Editing an antibody Fv against a Pseudomonas phage tail assembly chaperone-like domain-containing protein

Target sequence: MNDVSIDVFPSLIPSKEGLELLEWSSIRVRRDQLLRETDHTQVQDCPLSDVQRTQAAAYRKLLRDVPQDVGDPFTVVWPEMPAFLQYSK

Starting VH and VL, each numbered sequentially: VH: QVQLVQSGAEVKKPGSSVKVSCKASGYSLSLLYIHWVRQAPGQGLEWIGWILPIFSQTEYNEKFKGKATITADESTNTAYMELSSLRSEDTAVYYCARPEKGRRIAYWGQGTLVTVSS VL: DIQMTQSPSTLSASVGDRVTITCRSSQSLLSYYGNNFLEWYQQKPGKAPKLLIYKASNLQSGVPARFSGSGSGTEFTLTISSLQPDDFATYYCFQRYSLPYTFGQGTKVEVK

Predicted starting complex, target first:
Amino acid sequence: MNDVSIDVFPSLIPSKEGLELLEWSSIRVRRDQLLRETDHTQVQDCPLSDVQRTQAAAYRKLLRDVPQDVGDPFTVVWPEMPAFLQYSK
Amino acid sequence: QVQLVQSGAEVKKPGSSVKVSCKASGYSLSLLYIHWVRQAPGQGLEWIGWILPIFSQTEYNEKFKGKATITADESTNTAYMELSSLRSEDTAVYYCARPEKGRRIAYWGQGTLVTVSS
Amino acid sequence: DIQMTQSPSTLSASVGDRVTITCRSSQSLLSYYGNNFLEWYQQKPGKAPKLLIYKASNLQSGVPARFSGSGSGTEFTLTISSLQPDDFATYYCFQRYSLPYTFGQGTKVEVK
Repeated sequence: MNDVSIDVFPSLIPSKEGLELLEWSSIRVRRDQLLRETDHTQVQDCPLSDVQRTQAAAYRKLLRDVPQDVGDPFTVVWPEMPAFLQYSK
Repeated sequence: QVQLVQSGAEVKKPGSSVKVSCKASGYSLSLLYIHWVRQAPGQGLEWIGWILPIFSQTEYNEKFKGKATITADESTNTAYMELSSLRSEDTAVYYCARPEKGRRIAYWGQGTLVTVSS
Repeated sequence: DIQMTQSPSTLSASVGDRVTITCRSSQSLLSYYGNNFLEWYQQKPGKAPKLLIYKASNLQSGVPARFSGSGSGTEFTLTISSLQPDDFATYYCFQRYSLPYTFGQGTKVEVK
């Protein structure tokens, strides 16, 4: 049994760098989806209060900052979506 | 002028609780990650957790879960940290702090000494 | 948790000396995007910490140019090119790469 062993196959097991790359891809997909779901709040005639406009803008800024402000992709804490955005579609 | 002003020193008995305040002037805390950090006498710094006040969203160092409760009141532009079931090892200076831009911590309150003695 | 180890714990120096403090992390602080999530703080007795360096090498606004940071991954250095009387203090490294965030144990720079 010298054909294959776990020690001979470290390249067939996903590397730490490979797992991090996949996780960053998932983070970007999620960020982009959350931005798309809230794009409507950025149009001039969206019927939001001043408080709601501030919260939507803050939420979207925090989403955009995730890739630059987070070191370890496996411990990302996402900003919580404001309740009024969860119902607006 | 950016300032974080904390409440004054407290002397507490074991088993009691304390609530430390951290009031901002010159800007709103609502959109900032407000951190709490402690420093026991003669010791280094320990990160406790943060709050994002606009969403009342918190994150804690597991070491302080159940000990510390971080809250904020946007109407008074004040963050709070409550320590429960105080013990002598909770004696420390407690700091609040906030980022300048992004999440790097740049501005600190003056600190609040909490002394727990029998 | 990421452990942060500074050396030396205490350093005696004179005004004008070049001072070097090292910080070692138990895991790499280098993000996929090429940023090191390592910060340096200065603290004087009875005072809050003051941010000196962020992302390992960026000088915070208002900090004198004699302070510099270098290193990447697991080893980092804070350098004071010519020590001034105002620089006698305790210095902490801090990682903001992964929760929970952690400080080094500190390096006290004191008068020789």

Every structure here was computed, and each effect on binding comes from a calculation rather than an experiment.

Trial 1. VH L31F/R103E with VL S31N ranked about the same as the starting design. VH F31 in CDR-H1 reached target T54 as well as A58, and VL N31 added a hydrogen bond to the target V70 backbone. However, VH E103 put a negative charge beside target D69, and VL R96 lost its bond to that residue's backbone. Gains and losses may have cancelled, and the start remained the working design.

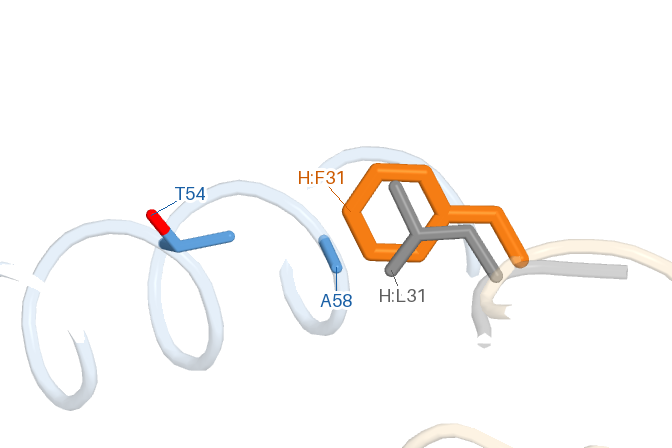
VH L31F beside target T54 and A58, with the old side chain in gray, the new one in orange and target residues in blue. Dashes in these pictures mark polar contacts in a single prediction; the description keeps to bonds found in a majority of the models.

Trial 2. VH I54T with VL Y33A/F37L was predicted to weaken binding. Originally, VH I54 lay against target Q55, VL Y33 touched target W24 and P67 and hydrogen-bonded to R28, and VL F37 covered target D69 through G71. All the replacements offered less nonpolar surface, a plausible cost, but the variant could not be placed reliably and was dropped.

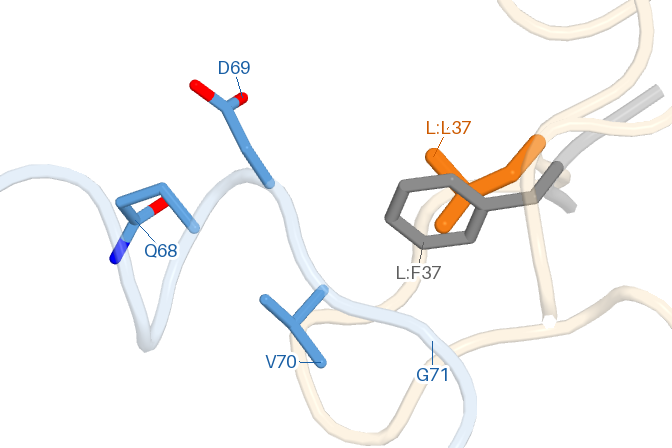
VL F37L with target Q68, D69, V70 and G71.

Trial 3. VH L29F/K101E with VL S98G ranked better and became the working design. VL G98 gave up the serine's hydrogen bond to target D72, VH E101 only grazed target K61, and VH position 29 stayed out of steady contact. The clearest gain was at unedited VH R103 in CDR-H3, which now formed a salt bridge and a backbone hydrogen bond with target D69 and bonded to the target V77 backbone. The edits may have helped this loop settle.

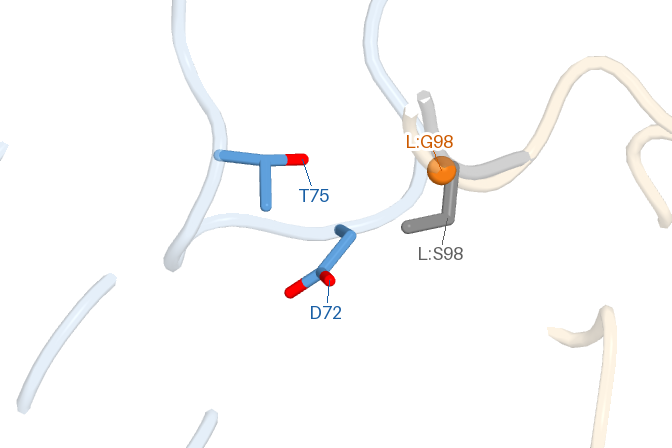
VL S98G near target D72 and T75.

Trial 4. VH F55I with VL Y97L was expected to be a much weaker binder and was set aside. VH F55 had rested on target Y59 and P82, while VL Y97 in CDR-L3 had lain along target G71 and D72, pairing backbones with D72. Both rings became aliphatic side chains, and without a dependable model of the complex, neither edit could be singled out.

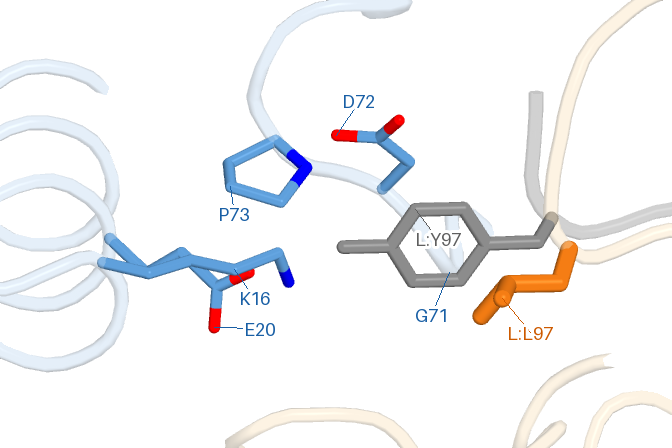
VL Y97L with target K16, E20, G71, D72 and P73.

Trial 5. VH Q57Y/R103W with VL R96H ranked far worse and was discarded. VH Q57 in CDR-H2 had hydrogen-bonded to the backbone of target W78 and E80, and both arginines had formed salt bridges with target D69. No trustworthy pose emerged, but rings with little or no charge would probably struggle to replace those interactions.

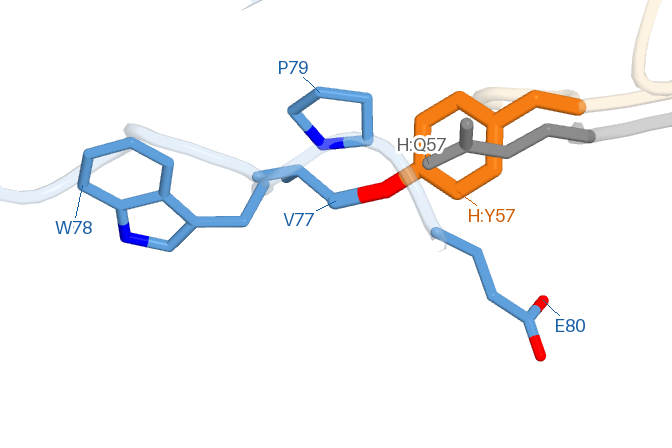
VH Q57Y alongside target V77, W78, P79 and E80.

Trial 6. VH Q57R/G102E was computed to be strongly unfavorable, so the working design stood. The new arrangement was uncertain. Arginine is longer than glutamine and cannot accept hydrogen bonds through its side chain, so it may have fitted the target W78 and E80 backbone poorly. VH G102 had brushed target D69, where a glutamate could bring both crowding and repulsion.

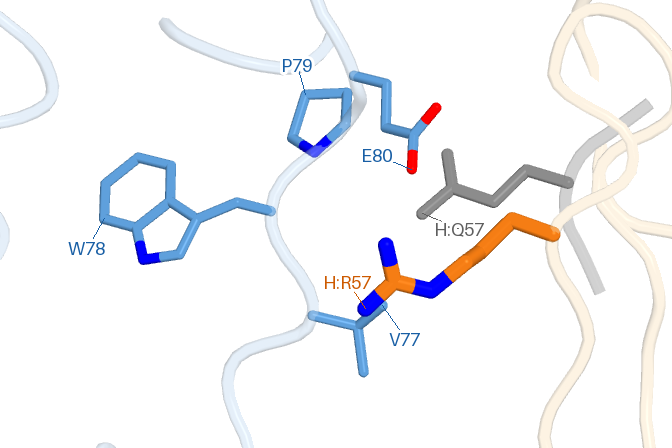
VH Q57R alongside target V77, W78, P79 and E80.

Trial 7. VH P99A with VL Y33F/N35D was predicted to strengthen binding, and all three edits were carried forward. VL F33 in CDR-L1 kept its ring against target W24 and P67 but lost the hydroxyl's bond to R28. VL D35 lost the asparagine's bond to target Q68, while VL K55 gained one to the Q68 backbone. VH position 99 made no steady contact either way. These exchanges did not clearly explain the improvement.

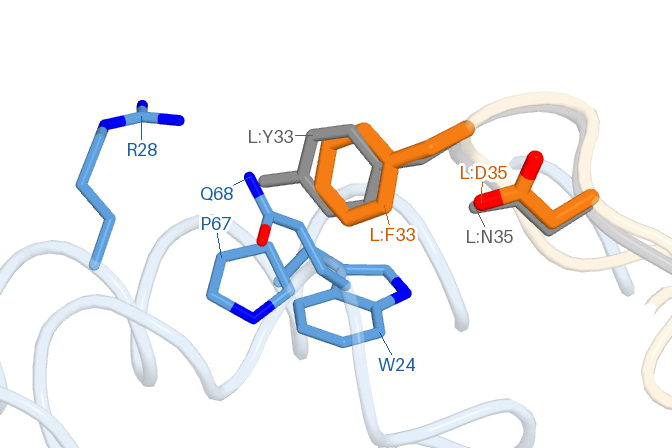
VL Y33F/N35D with target W24, R28, P67 and Q68.

Trial 8. VH R103Y with VL F37T/Y97K ranked far below the working design and was not kept. It removed the VH R103 charge at target D69, the VL F37 ring over target D69 through G71, and the VL tyrosine that lay on target G71 and D72 and now also bonded to E20. The model could not position this variant confidently, perhaps because so much of its hold on one stretch had changed.

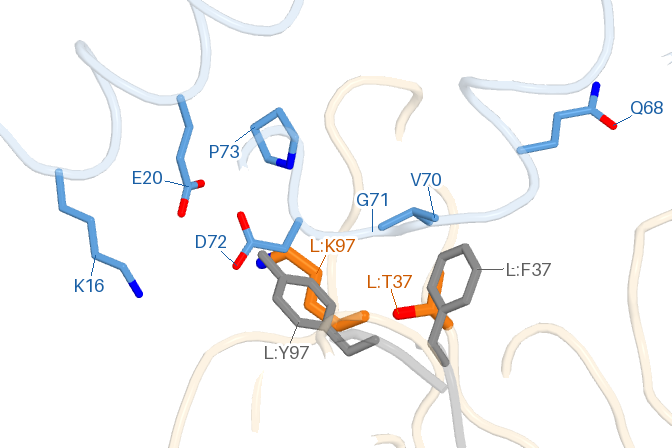
VL F37T/Y97K with target K16, E20, Q68, V70, G71, D72 and P73.

Trial 9. VL Y32V/Y97R/L99T was predicted to weaken binding greatly and was dropped. VL V32 still touched target L21 and W24, and VL T99 skimmed target T75 but no longer V77. VL R97 gained a salt bridge to target E20 and kept the backbone pairing with D72, though it no longer packed against D72. VH Q57 also lost packing on target P79 and E80. The new charge pair apparently could not offset the reduced packing.

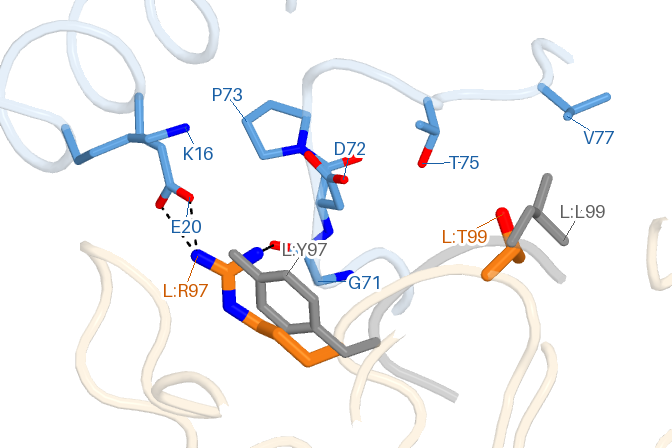
VL Y97R/L99T with target K16, E20, G71, D72, P73, T75 and V77.

Trial 10. VH E101S/R103G with VL F33V was computed to be highly unfavorable and went no further. VH S101 only brushed target K61, and VH G103 lost the arginine's links to target D69 and V77. The VL R96 salt bridge to D69 disappeared too. VL V33 left target W24 and scarcely reached P67. Short side chains seemed unable to serve either the acidic site or the nonpolar patch.

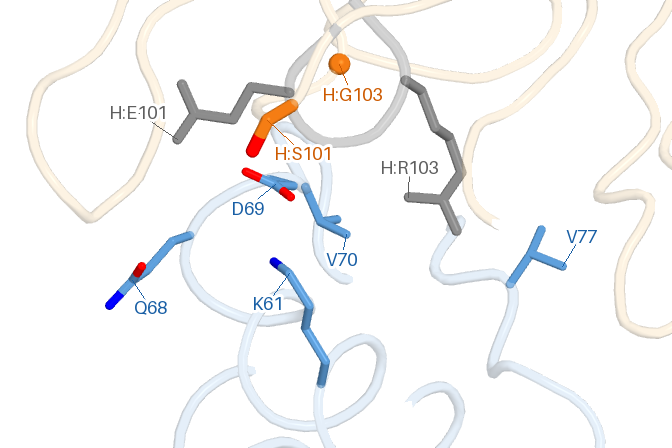
VH E101S/R103G with target K61, Q68, D69, V70 and V77.

Trial 11. VH F29L/I54F with VL F33Y ranked worse, leaving the working design unchanged. VL Y33 restored the hydrogen bond to target R28. VH F54 kept target Q55 but lost the isoleucine's contact with T54, VH Q57 slipped off its packing on target E80, and VH position 29 still made no steady contact. Regaining a hydrogen bond was not enough in this combination.

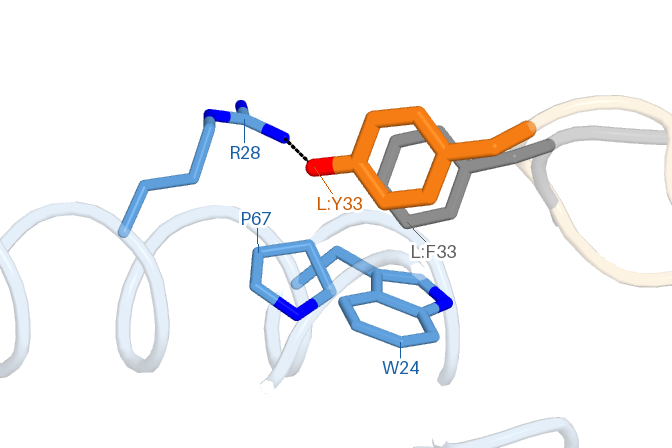
VL F33Y next to target W24, R28 and P67.

Trial 12. VH Y33W/F55V was expected to be a stronger binder and became the working design. The larger VH W33 in CDR-H1 kept target L62 and extended to P79. The smaller VH V55 released target Y59 and L62, kept P82 and added E80. Nearby, VH L52 gained target P79 and VH I54 moved from target Q55 to P82. Together, the edits seem to have improved the fit against this proline-rich loop, whose rings suit nonpolar partners.

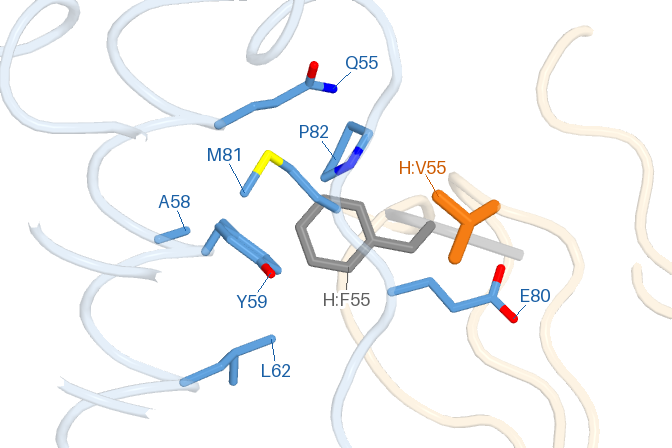
VH F55V among target Q55, A58, Y59, L62, E80, M81 and P82.

Trial 13. VH E59T/G102H with VL F37N ranked much worse and was set aside. VH position 59 stayed marginal at target V77, and VH H102 gained packing on target D65. But VL N37 barely reached target G71, where phenylalanine had covered Q68 through G71. VH W33 also lost target L62 and P79, and VH E101 lost a salt bridge it had formed with target K61. Either the missing ring or added bulk in CDR-H3 could have disturbed the fit.

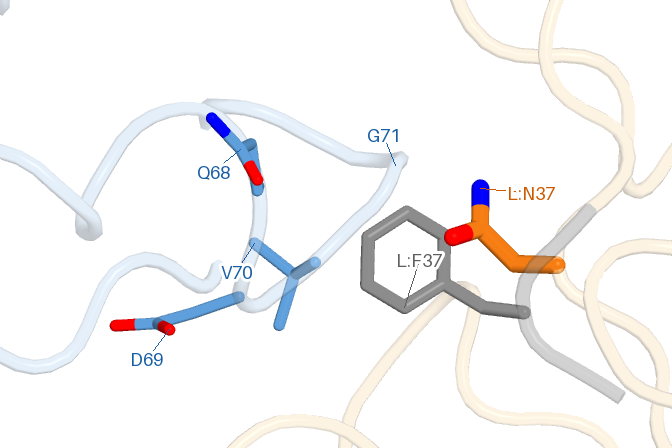
VL F37N with target Q68, D69, V70 and G71.

Trial 14. VL F33Y/R96Y was computed to be unfavorable and was not adopted. VL Y33 again bonded to target R28, but VL Y96 made no lasting contact, giving up the arginine's salt bridge and hydrogen bond to target D69. Losing that positive charge was a plausible cause, although VH W33 and I54 also lost their contacts with target P79 and P82, respectively.

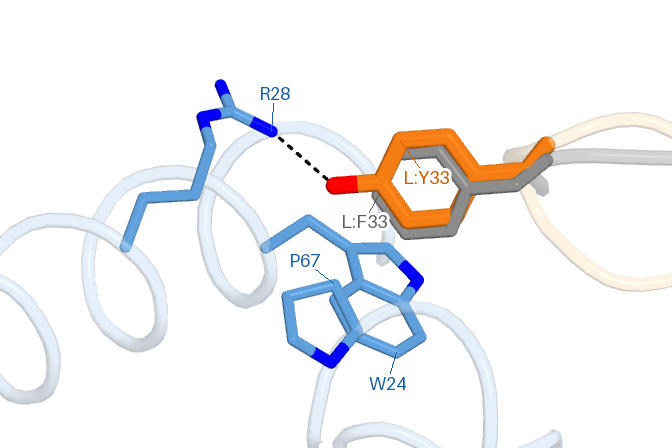
VL F33Y next to target W24, R28 and P67.

Trial 15. VH R104H with VL F37Y/Y97R was predicted to bind far more weakly and was discarded. VH R104 had only grazed target D69, whereas VL F37 and Y97 together had covered target Q68 through D72. With no reliable pose the cause stayed open, though every variant that replaced VL Y97 had fared very poorly, each time alongside other edits.

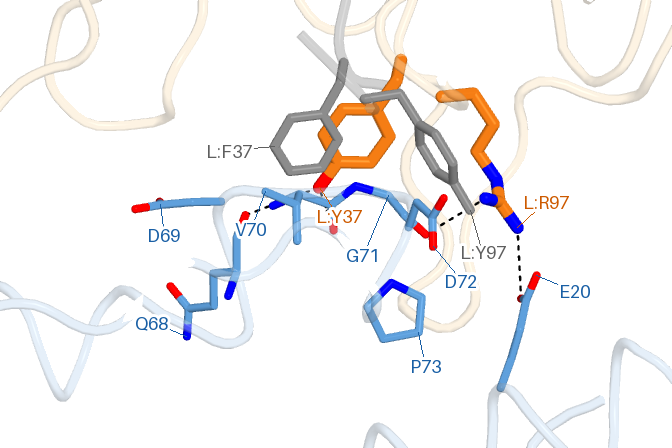
VL F37Y/Y97R with target E20, Q68, D69, V70, G71, D72 and P73.

Trial 16. VH V55F with VL F33Y ranked worse and was not kept. VH F55 spread over target Q55, A58, Y59, L62 and P82, and VL Y33 regained target R28. However, the valine's contact with target E80 was gone, and VH W33 and L52 both lost target P79. The larger ring may have drawn VH away from that loop, though the VL edit could also have contributed.

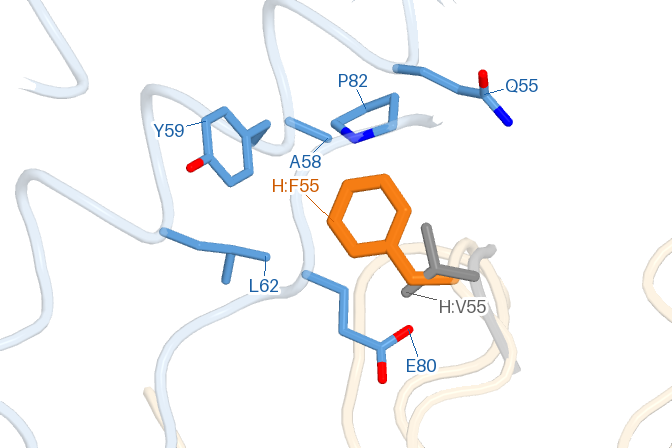
VH V55F with target Q55, A58, Y59, L62, E80 and P82, the old binder overlaid on the new pose.

The best design overall came from trial 12. It carried VH L29F/Y33W/F55V/P99A/K101E and VL Y33F/N35D/S98G, had a confidently modelled interface, and ranked far better than the start.

Final sequences: VH: QVQLVQSGAEVKKPGSSVKVSCKASGYSFSLLWIHWVRQAPGQGLEWIGWILPIVSQTEYNEKFKGKATITADESTNTAYMELSSLRSEDTAVYYCARAEEGRRIAYWGQGTLVTVSS VL: DIQMTQSPSTLSASVGDRVTITCRSSQSLLSYFGDNFLEWYQQKPGKAPKLLIYKASNLQSGVPARFSGSGSGTEFTLTISSLQPDDFATYYCFQRYGLPYTFGQGTKVEVK

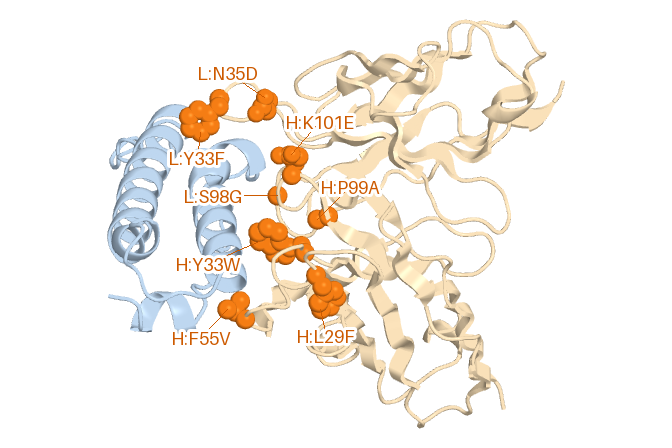
The whole final complex, with the target in pale blue, the binder in pale orange and side chains that differ from the start as orange spheres.

Because edits always came in groups, the lessons for individual positions are inferences. The predictions favored positive charge around target D69, supplied by VH R103 and VL R96, although a variant with VH R103E broke even before that arginine's salt bridge had formed. They also favored aromatic rings at VL F37 and Y97 along target Q68 through D72, and at VL Y32 and F33 against target L21, W24 and P67. On VH, they favored W33 on target L62 and P79, W50 on target V77, and the aliphatic L52, I54 and V55 around target P79 and P82. The amide of VH Q57 suited the target W78 and E80 backbone, and VH E101 paired with target K61 despite lying near the acidic D65.

The predictions argued against shrinking the VL rings, replacing VH Q57 or G102 with larger residues, and stripping charge from the established D69 site. Extra contacts alone were a poor guide: variants that restored the bond to target R28 or added a salt bridge to target E20 ranked lower when other packing was lost.